Target, the Holliday junction branch migration subunit RuvA from Pseudomonadota: MIGRIRGKLIEKSPPLICVDVNGIGYDVHVPMNDLYDLPALGEEVTLYTHFVVREDVQQLYGFLNDTERQTFRTLIKITGIGPRTGLAILSGISAEQLASAVEEEDLNLLCKIPGIGKKTAERIILELRGKLGAIVPAATSASPSPAMQRQDITNALMALGYSERELQRVLKELDPAIDVTEGIKQALKLLSK

Starting minibinder, 63 residues: GPPGYGEGLENLSEAERKEYEELFEAIRETVEYLQENGYSDDEIDEVTEKYYQRFFELYAKGQ

Predicted structure:
């Protein structure tokens, strides 16, 4: 429901912050890593949000980037991981470190997270195997990810006057592995028809 | 990179550091117990809310 929030940061009560949006204060749960990267009180903040709604619970979770939010959403689908445990994971390790821990099957690292025992750590490794590569940029890659390449193609074509909506359909027809230069050429061919 | 949960505790008193360590173990034990007894992730979240809240308050203070 609520996918983004932008406002004035008026309170930090870790792991909770309050964001003032035109006179409405929203309480937002944030990973501790993001909390340390927030601006000073009184300054503007923009968060990617995930809204948790249950019968007697309404909670807003917020992240400085969409990679963290998507990682969080993936984590909380795992049996044994609720939103609070998912927040604890991302408070102790970055999304990149989580991806590495899953790849390396690092049970010891995962068990150092409050609320994560061996059984849950094993389930995290099993269920996330091969899934975080699409969300988390490859740390060792010198090449841009397909998402970064697609954004570069989009930016170049928008500079030429095309709308983002026109480009989304065309970009879906491109080879996911296409480089930026060839992607621009092929997109222009598709757009000229 | 983020500090480990056993790092960056220099600003805690000895009593607060002990409380932090006790909260870590209380969270682990409570979550494991409730999972083994078939409680939902939502129920576990509700039960552990205050433990996590205090844990993160101490973690932030220790940084």
């Amino acid at each position: 429901m609520i996918g983004r929030i932008r406002g004035k940061l008026i309170e930090k009560s870790p792991p909770l912050i309050c964001v003032d949006v035109n006179g409405i204060g929203y309480d937002v749960h944030v990973p501790m890593n993001d909390l340390y990267d927030l601006p000073a009180l009184g300054e503007e903040v923009t968060l990617y949000t995930h809204f948790v709604v249950r019968e007697d619970v309404q909670q807003l979770y917020g992240f400085l980037n969409d990679t963290e939010r998507q990682t969080f959403r993936t984590l909380i689908k795992i049996t044994g991981i609720g939103p609070r445990t998912g927040l604890a994971i991302l408070s102790g390790i970055s999304a990149e470190q989580l991806a590495s821990a899953v790849e390396e099957e690092d049970l010891n690292l995962l068990c150092k997270i409050p609320g994560i025992g061996k059984k849950t750590a094993e389930r995290i490794i099993l269920e996330l195997r091969g899934k975080l590569g699409a969300i988390v940029p490859a740390a060792t890659s010198a090449s841009p990810s397909p998402a970064m390449q697609r954004q570069d193609i989009t930016n170049a074509l928008m500079a030429l006057g095309y709308s983002e909506r026109e480009l989304q359909r065309v970009l879906k027809e491109l080879d996911p592995a296409i480089d930026v230069t060839e992607g621009i050429k092929q997109a222009l061919k598709l757009l000229s028809k | 990179g983020p500090p480990g949960y056993g790092e960056g505790l220099e600003n805690l008193s000895e009593a607060e550091r002990k409380e932090y360590e006790e909260l870590f173990e209380a969270i682990r034990e409570t979550v494991e117990y409730l999972q083994e007894n078939g409680y939902s992730d939502d129920e576990i979240d509700e039960v552990t809310e205050k433990y996590y809240q205090r844990f993160f308050e101490l973690y932030a203070k220790g940084q």

The site centred on two glycine-rich target loops, around Gly80 and Pro114, and the helix bearing Arg84 and Ala88. Target Met32, Tyr36 and Arg54 lay at its edges. The binder met this surface with two helices and an N-terminal loop. Every structure and outcome here reflects a computational prediction, not a laboratory measurement.

## Step 1: R28Q+Y52F

With R28Q+Y52F, the binder was predicted to be tighter than the starting design. In binder helix 1, Arg28 had only grazed the target, whereas Gln28 hydrogen-bonded to the backbone of target Cys111, Gly115 and Ile116. An amide can both donate and accept hydrogen bonds, which probably suited this exposed backbone. In helix 2, Phe52 gave up the tyrosine's hydrogen bond but stayed against target Arg84 and Pro114. Both mutations were kept.

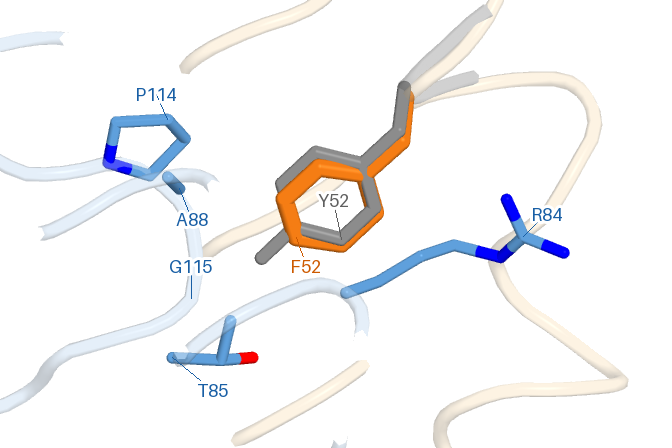
Y52F beside target Arg84, Ala88 and Pro114, with the old side chain gray, the new one orange and target residues blue. Throughout, dashed lines are the polar contacts of just the one model drawn; the text follows the consensus of the predictions, so the two can differ.

## Step 2: Y5I+D45L+E49H+E57R

Y5I+D45L+E49H+E57R was expected to weaken binding greatly. The variant could not be placed reliably, leaving only the old contacts as clues. Tyr5 in the binder's loop had hydrogen-bonded to the backbone of target Ala88 and Gly92, while binder Asp45 and Glu49 had formed salt bridges with target Arg84. Losing the hydroxyl and both negative charges plausibly loosened two anchors at once.

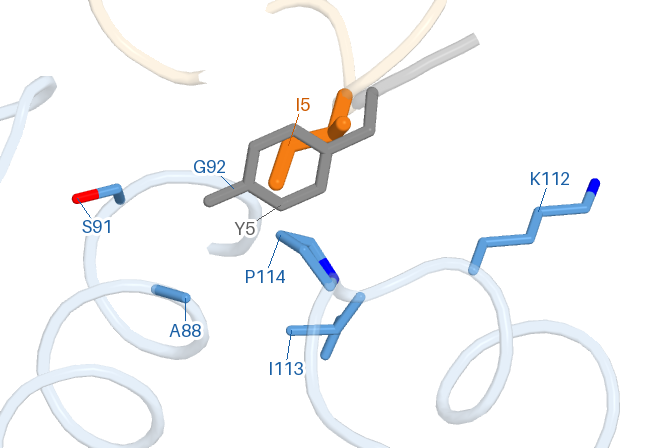
Y5I laid onto the earlier pose, near target Ala88, Gly92 and Pro114.

## Step 3: E14P+D42Y

This step examined E14P+D42Y, which left modelled binding about the same. Binder position 14 made no lasting contact either way. In helix 2, Tyr42 traded a salt bridge with target Arg54 for packing against target Val52, Arg54 and Pro83, perhaps an even exchange. The pair was not adopted.

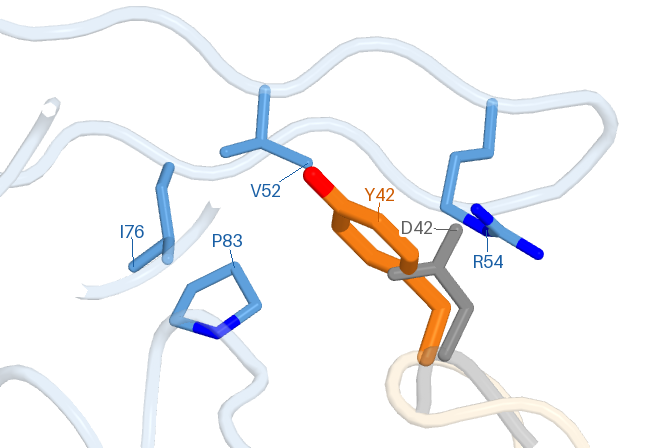
D42Y beside target Val52, Arg54 and Pro83.

## Step 4: Y5R+Y59P

Introduced into the binder, Y5R+Y59P severely compromised predicted affinity. Binder Arg5 left the tyrosine's seat around target Gly92 and Pro114 for target Asn33, Tyr36 and Asp37, where a new salt bridge apparently did not compensate. Binder Pro59 lost the packing against target Met32 and, lacking a backbone NH, may also have disturbed helix 2.

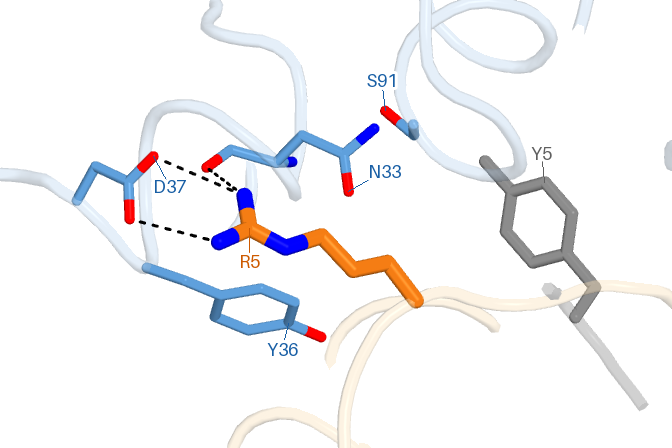
Y5R near target Asn33, Tyr36 and Asp37, with the old binder laid onto the new pose.

## Step 5: Y5N+Q28H+F55I+F56Y

The Y5N+Q28H+F55I+F56Y variant was computed to be far looser than the best design so far. Binder Asn5 found no stable partner, and His28 lost the glutamine's backbone hydrogen bonds. In helix 2, Ile55 scarcely reached target Pro114, and Tyr56 no longer lay against target Ala88 and Ser91. Any of these losses could have contributed.

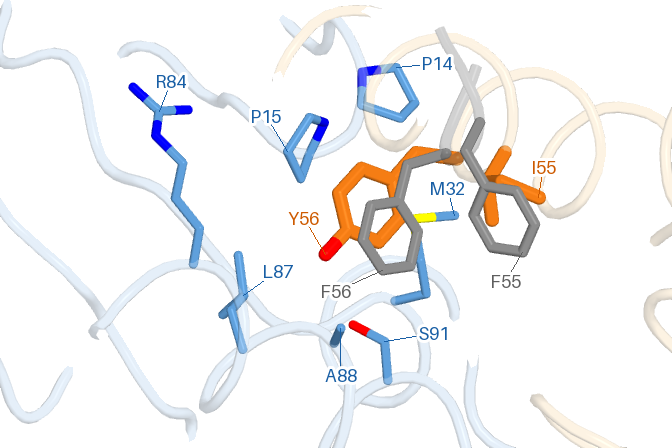
F56Y and F55I near target Pro15, Met32, Ala88 and Ser91.

## Step 6: I27M+E57Q

I27M+E57Q was expected to weaken binding. Met27 in binder helix 1 rested on target Pro114 as isoleucine had, and binder position 57 still only brushed target Pro14. The contacts did not explain the decline.

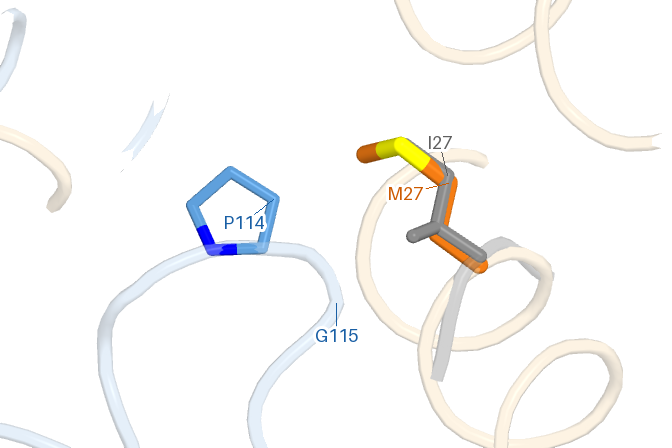
I27M beside target Pro114 and Gly115.

## Step 7: F24W+F52S

Next came F24W+F52S, which sharply diminished modelled binding. Trp24 in binder helix 1 kept its packing and added a hydrogen bond to the backbone of target Lys112. Binder Ser52, however, lost touch with target Arg84 and Pro114, making the missing ring the likelier cause.

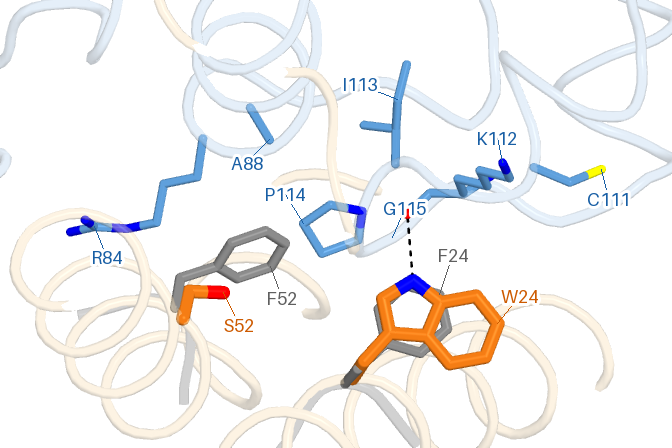
F24W and F52S around target Arg84, Lys112 and Pro114.

## Step 8: P3K+G4M+D42Y+D45E

P3K+G4M+D42Y+D45E gave an improved predicted affinity. In the binder's loop, Lys3 stayed peripheral, but Met4 reached target Ile93, Leu109 and Lys112, a largely hydrophobic patch that glycine could not cover. Binder Glu45, one carbon longer than aspartate, lost the salt bridge but hydrogen-bonded to the backbone of target Gly82, Arg84 and Thr85. A target helix begins there, and its free NH groups probably suited a carboxylate.

Binder Tyr42 lay against target Arg54 and Val57. Its neutral showing in step 3 suggested that Met4 or Glu45 mattered more, though neither was tested alone. All four mutations were carried forward.

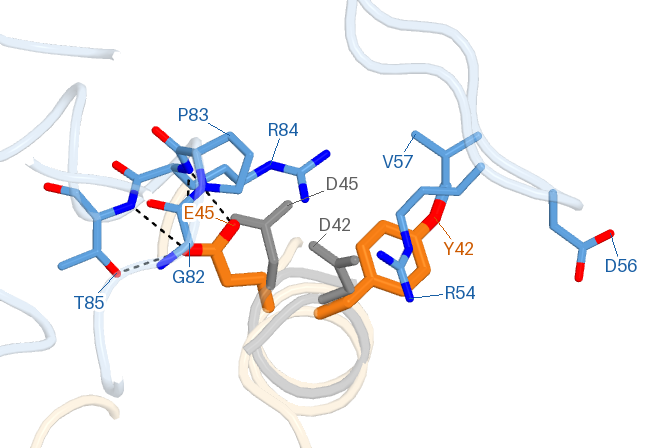
D45E and D42Y beside target Arg54, Val57, Gly82, Arg84 and Thr85.

## Step 9: Q28F+E45W

With Q28F+E45W, the binder was predicted to be much looser than the best design so far. Both rings found contacts, binder Phe28 with target Ile116 and Gly117, and binder Trp45 with target Val57, Gln59 and Arg84. Yet both sets of backbone hydrogen bonds vanished, suggesting that bulk could not replace well-placed polar groups.

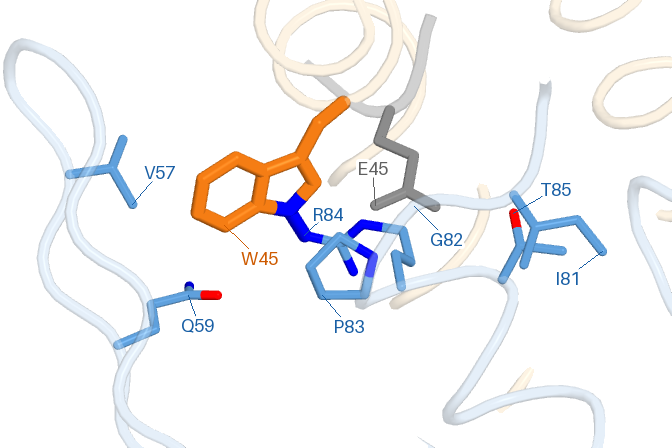
E45W near target Val57, Gln59 and Arg84.

## Step 10: G1W+E49Y+F55W+E57V

G1W+E49Y+F55W+E57V was expected to weaken binding substantially. Binder Trp1 settled against target Ile93, Gln97 and Leu109, while neighbouring Pro2 came away from target Met32, Asn33 and Tyr36. Binder Tyr49 lost the salt bridge to target Arg84, whereas positions 55 and 57 kept similar contacts. The shifted N-terminus and the lost charge were both plausible causes.

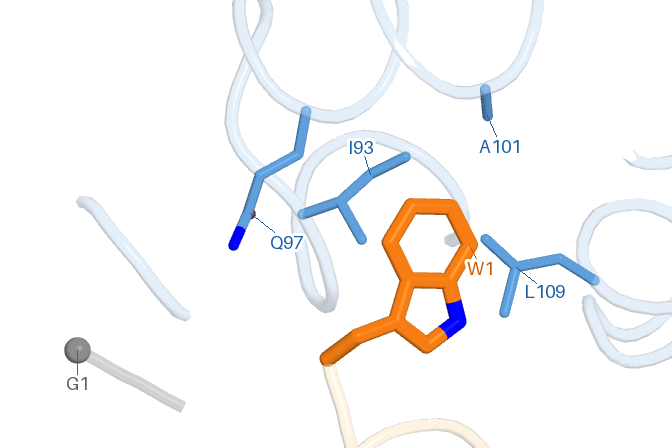
G1W near target Ile93, Gln97 and Leu109, with the old binder laid onto the new pose.

## Step 11: F52T+Q63R

Here F52T+Q63R was examined, and computed binding was diminished. Binder Thr52 no longer reached target Pro114, and binder Pro2 lost its packing. The binder's terminal Arg63 gained a hydrogen bond to target Asn33, apparently too little in return. As in step 7, a small polar residue seemed a poor substitute for the ring.

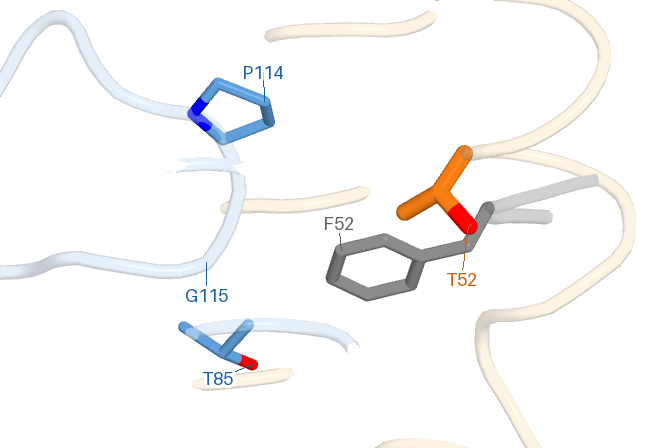
F52T near target Thr85, Pro114 and Gly115.

## Step 12: P2T+I27F+D41T+E45I

Introducing P2T+I27F+D41T+E45I badly compromised predicted affinity. No dependable pose emerged. Binder Asp41 and Glu45 had hydrogen-bonded to the target backbone between Gly80 and Thr85, so removing both carboxylates probably hurt, although the other two mutations could have shared the blame.

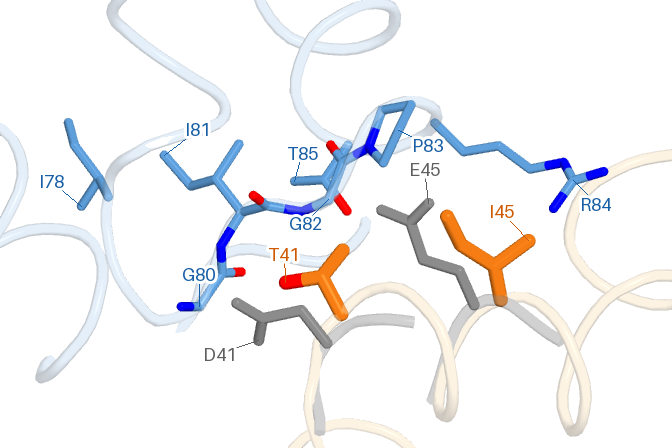
E45I and D41T laid onto the earlier pose, near target Gly80, Ile81, Arg84 and Thr85.

## Step 13: E32A+K50R

The E32A+K50R variant was modelled as on par with the best design so far. Neither binder position, one in each helix, engaged the target steadily before or after, which likely explained the tolerance. Neither mutation was kept.

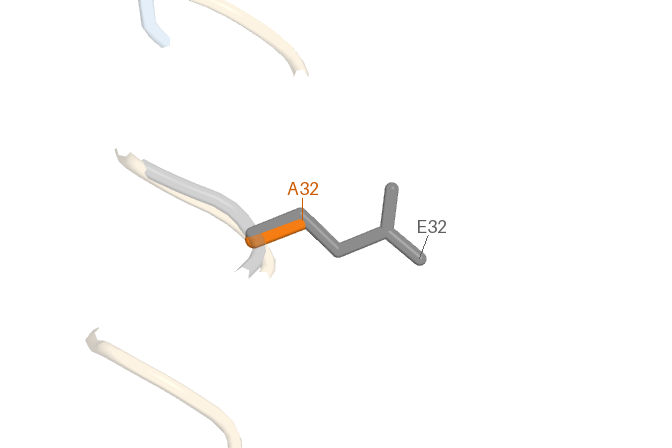
E32A, with no target residue close enough to be drawn.

## Step 14: E46N+F56M

E46N+F56M was expected to improve binding. The contacts of these helix 2 residues did not show why: position 46 stayed unengaged, and Met56 touched the target more lightly than phenylalanine had. Elsewhere, binder Met4 reached target Ile113, and binder Tyr42 and Thr48 gained hydrogen bonds to target Asp56 and Arg84, respectively. The benefit may have come from a subtle reseating. Both mutations were retained.

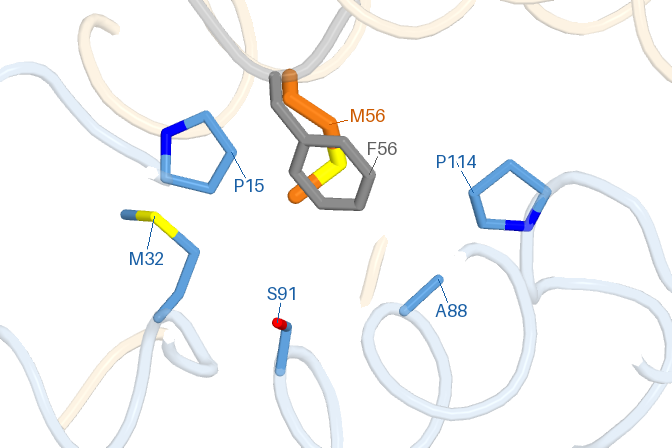
F56M near target Met32, Ala88 and Ser91.

## Step 15: Q28L+F52Q

This step tested Q28L+F52Q, which diminished predicted binding. The side chain of binder Leu28 could not hydrogen-bond to the target loop, while binder Gln52 lost the ring's packing against target Arg84, Ala88 and Pro114. The site seemed to prefer the earlier arrangement, polar at 28 and aromatic at 52.

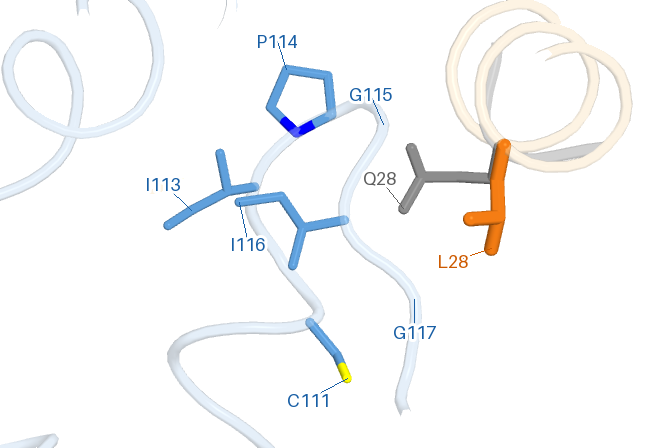
Q28L beside target Cys111, Gly115 and Ile116.

## Step 16: K3L+M4I+E45D+Y59N

Placed in the binder, K3L+M4I+E45D+Y59N gave a far lower computed affinity. Binder Leu3 gained contacts with target Met32 and Asn33, but binder Ile4 left the methionine's hydrophobic patch, and binder Asn59 lost target Met32. Binder Asp45 kept its hydrogen bond to the backbone of target Arg84 but not those to Gly82 and Thr85, suggesting that reach mattered as well as charge.

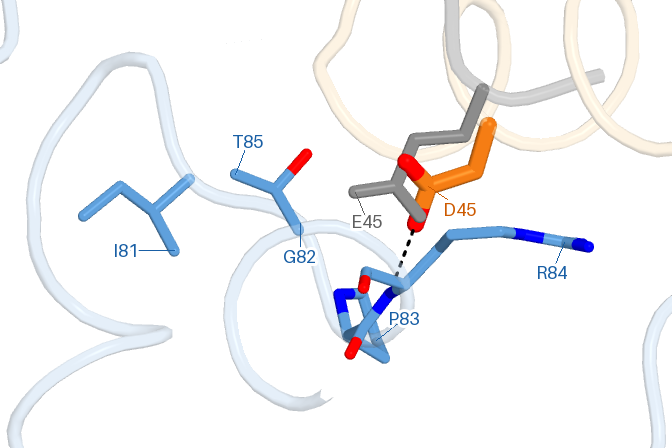
E45D beside target Gly82, Arg84 and Thr85.

## Step 17: G1N+Y5S

With G1N+Y5S, the binder was predicted to be far looser than the best design so far. Neither new residue held on to the target, and binder Pro2 also let go. Because binder Gly1 had made little contact, losing the Tyr5 ring probably released the loop.

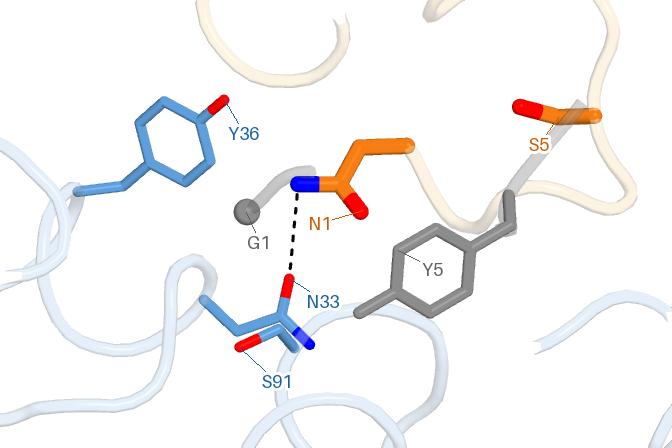
Y5S and G1N near target Asn33, Tyr36 and Ser91, with the old binder laid onto the new pose.

## The resulting design

The best design came from step 14 and was predicted to bind far better than the start. It carried P3K+G4M+R28Q+D42Y+D45E+E46N+Y52F+F56M.

Final sequence: GPKMYGEGLENLSEAERKEYEELFEAIQETVEYLQENGYSDYEIENVTEKYFQRFMELYAKGQ

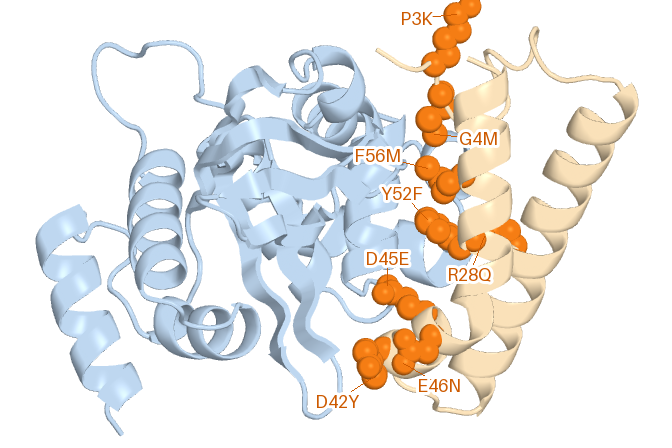
The final complex, with the target pale blue, the binder pale orange and side chains that differ from the start as orange spheres.

## What the predictions favored

Mutations always came in groups, so preferences at single positions remained inferences. The predictions favored polar side chains able to reach exposed target backbone: binder Gln28 at the loop around target Gly115, and binder Asp41 and Glu45 along target Gly80 to Thr85. Binder Glu49 supplied a countercharge for target Arg84.

They also favored surrounding target Pro114 with aromatic and hydrophobic binder residues, notably Tyr5 and Phe52, supported by Phe24, Ile27 and Phe55. On the flanks, binder Met4 covered the patch at target Ile93 and Leu109, while binder Pro2 and Tyr59 rested on target Met32. Binder positions 14, 32, 42, 46 and 50 tolerated the changes tried.

The changes to avoid in the binder, by these predictions, were replacing Tyr5, putting a polar non-aromatic residue at 52, shortening Glu45, and trading the hydrogen bonds at 28 or 45 for hydrophobic bulk.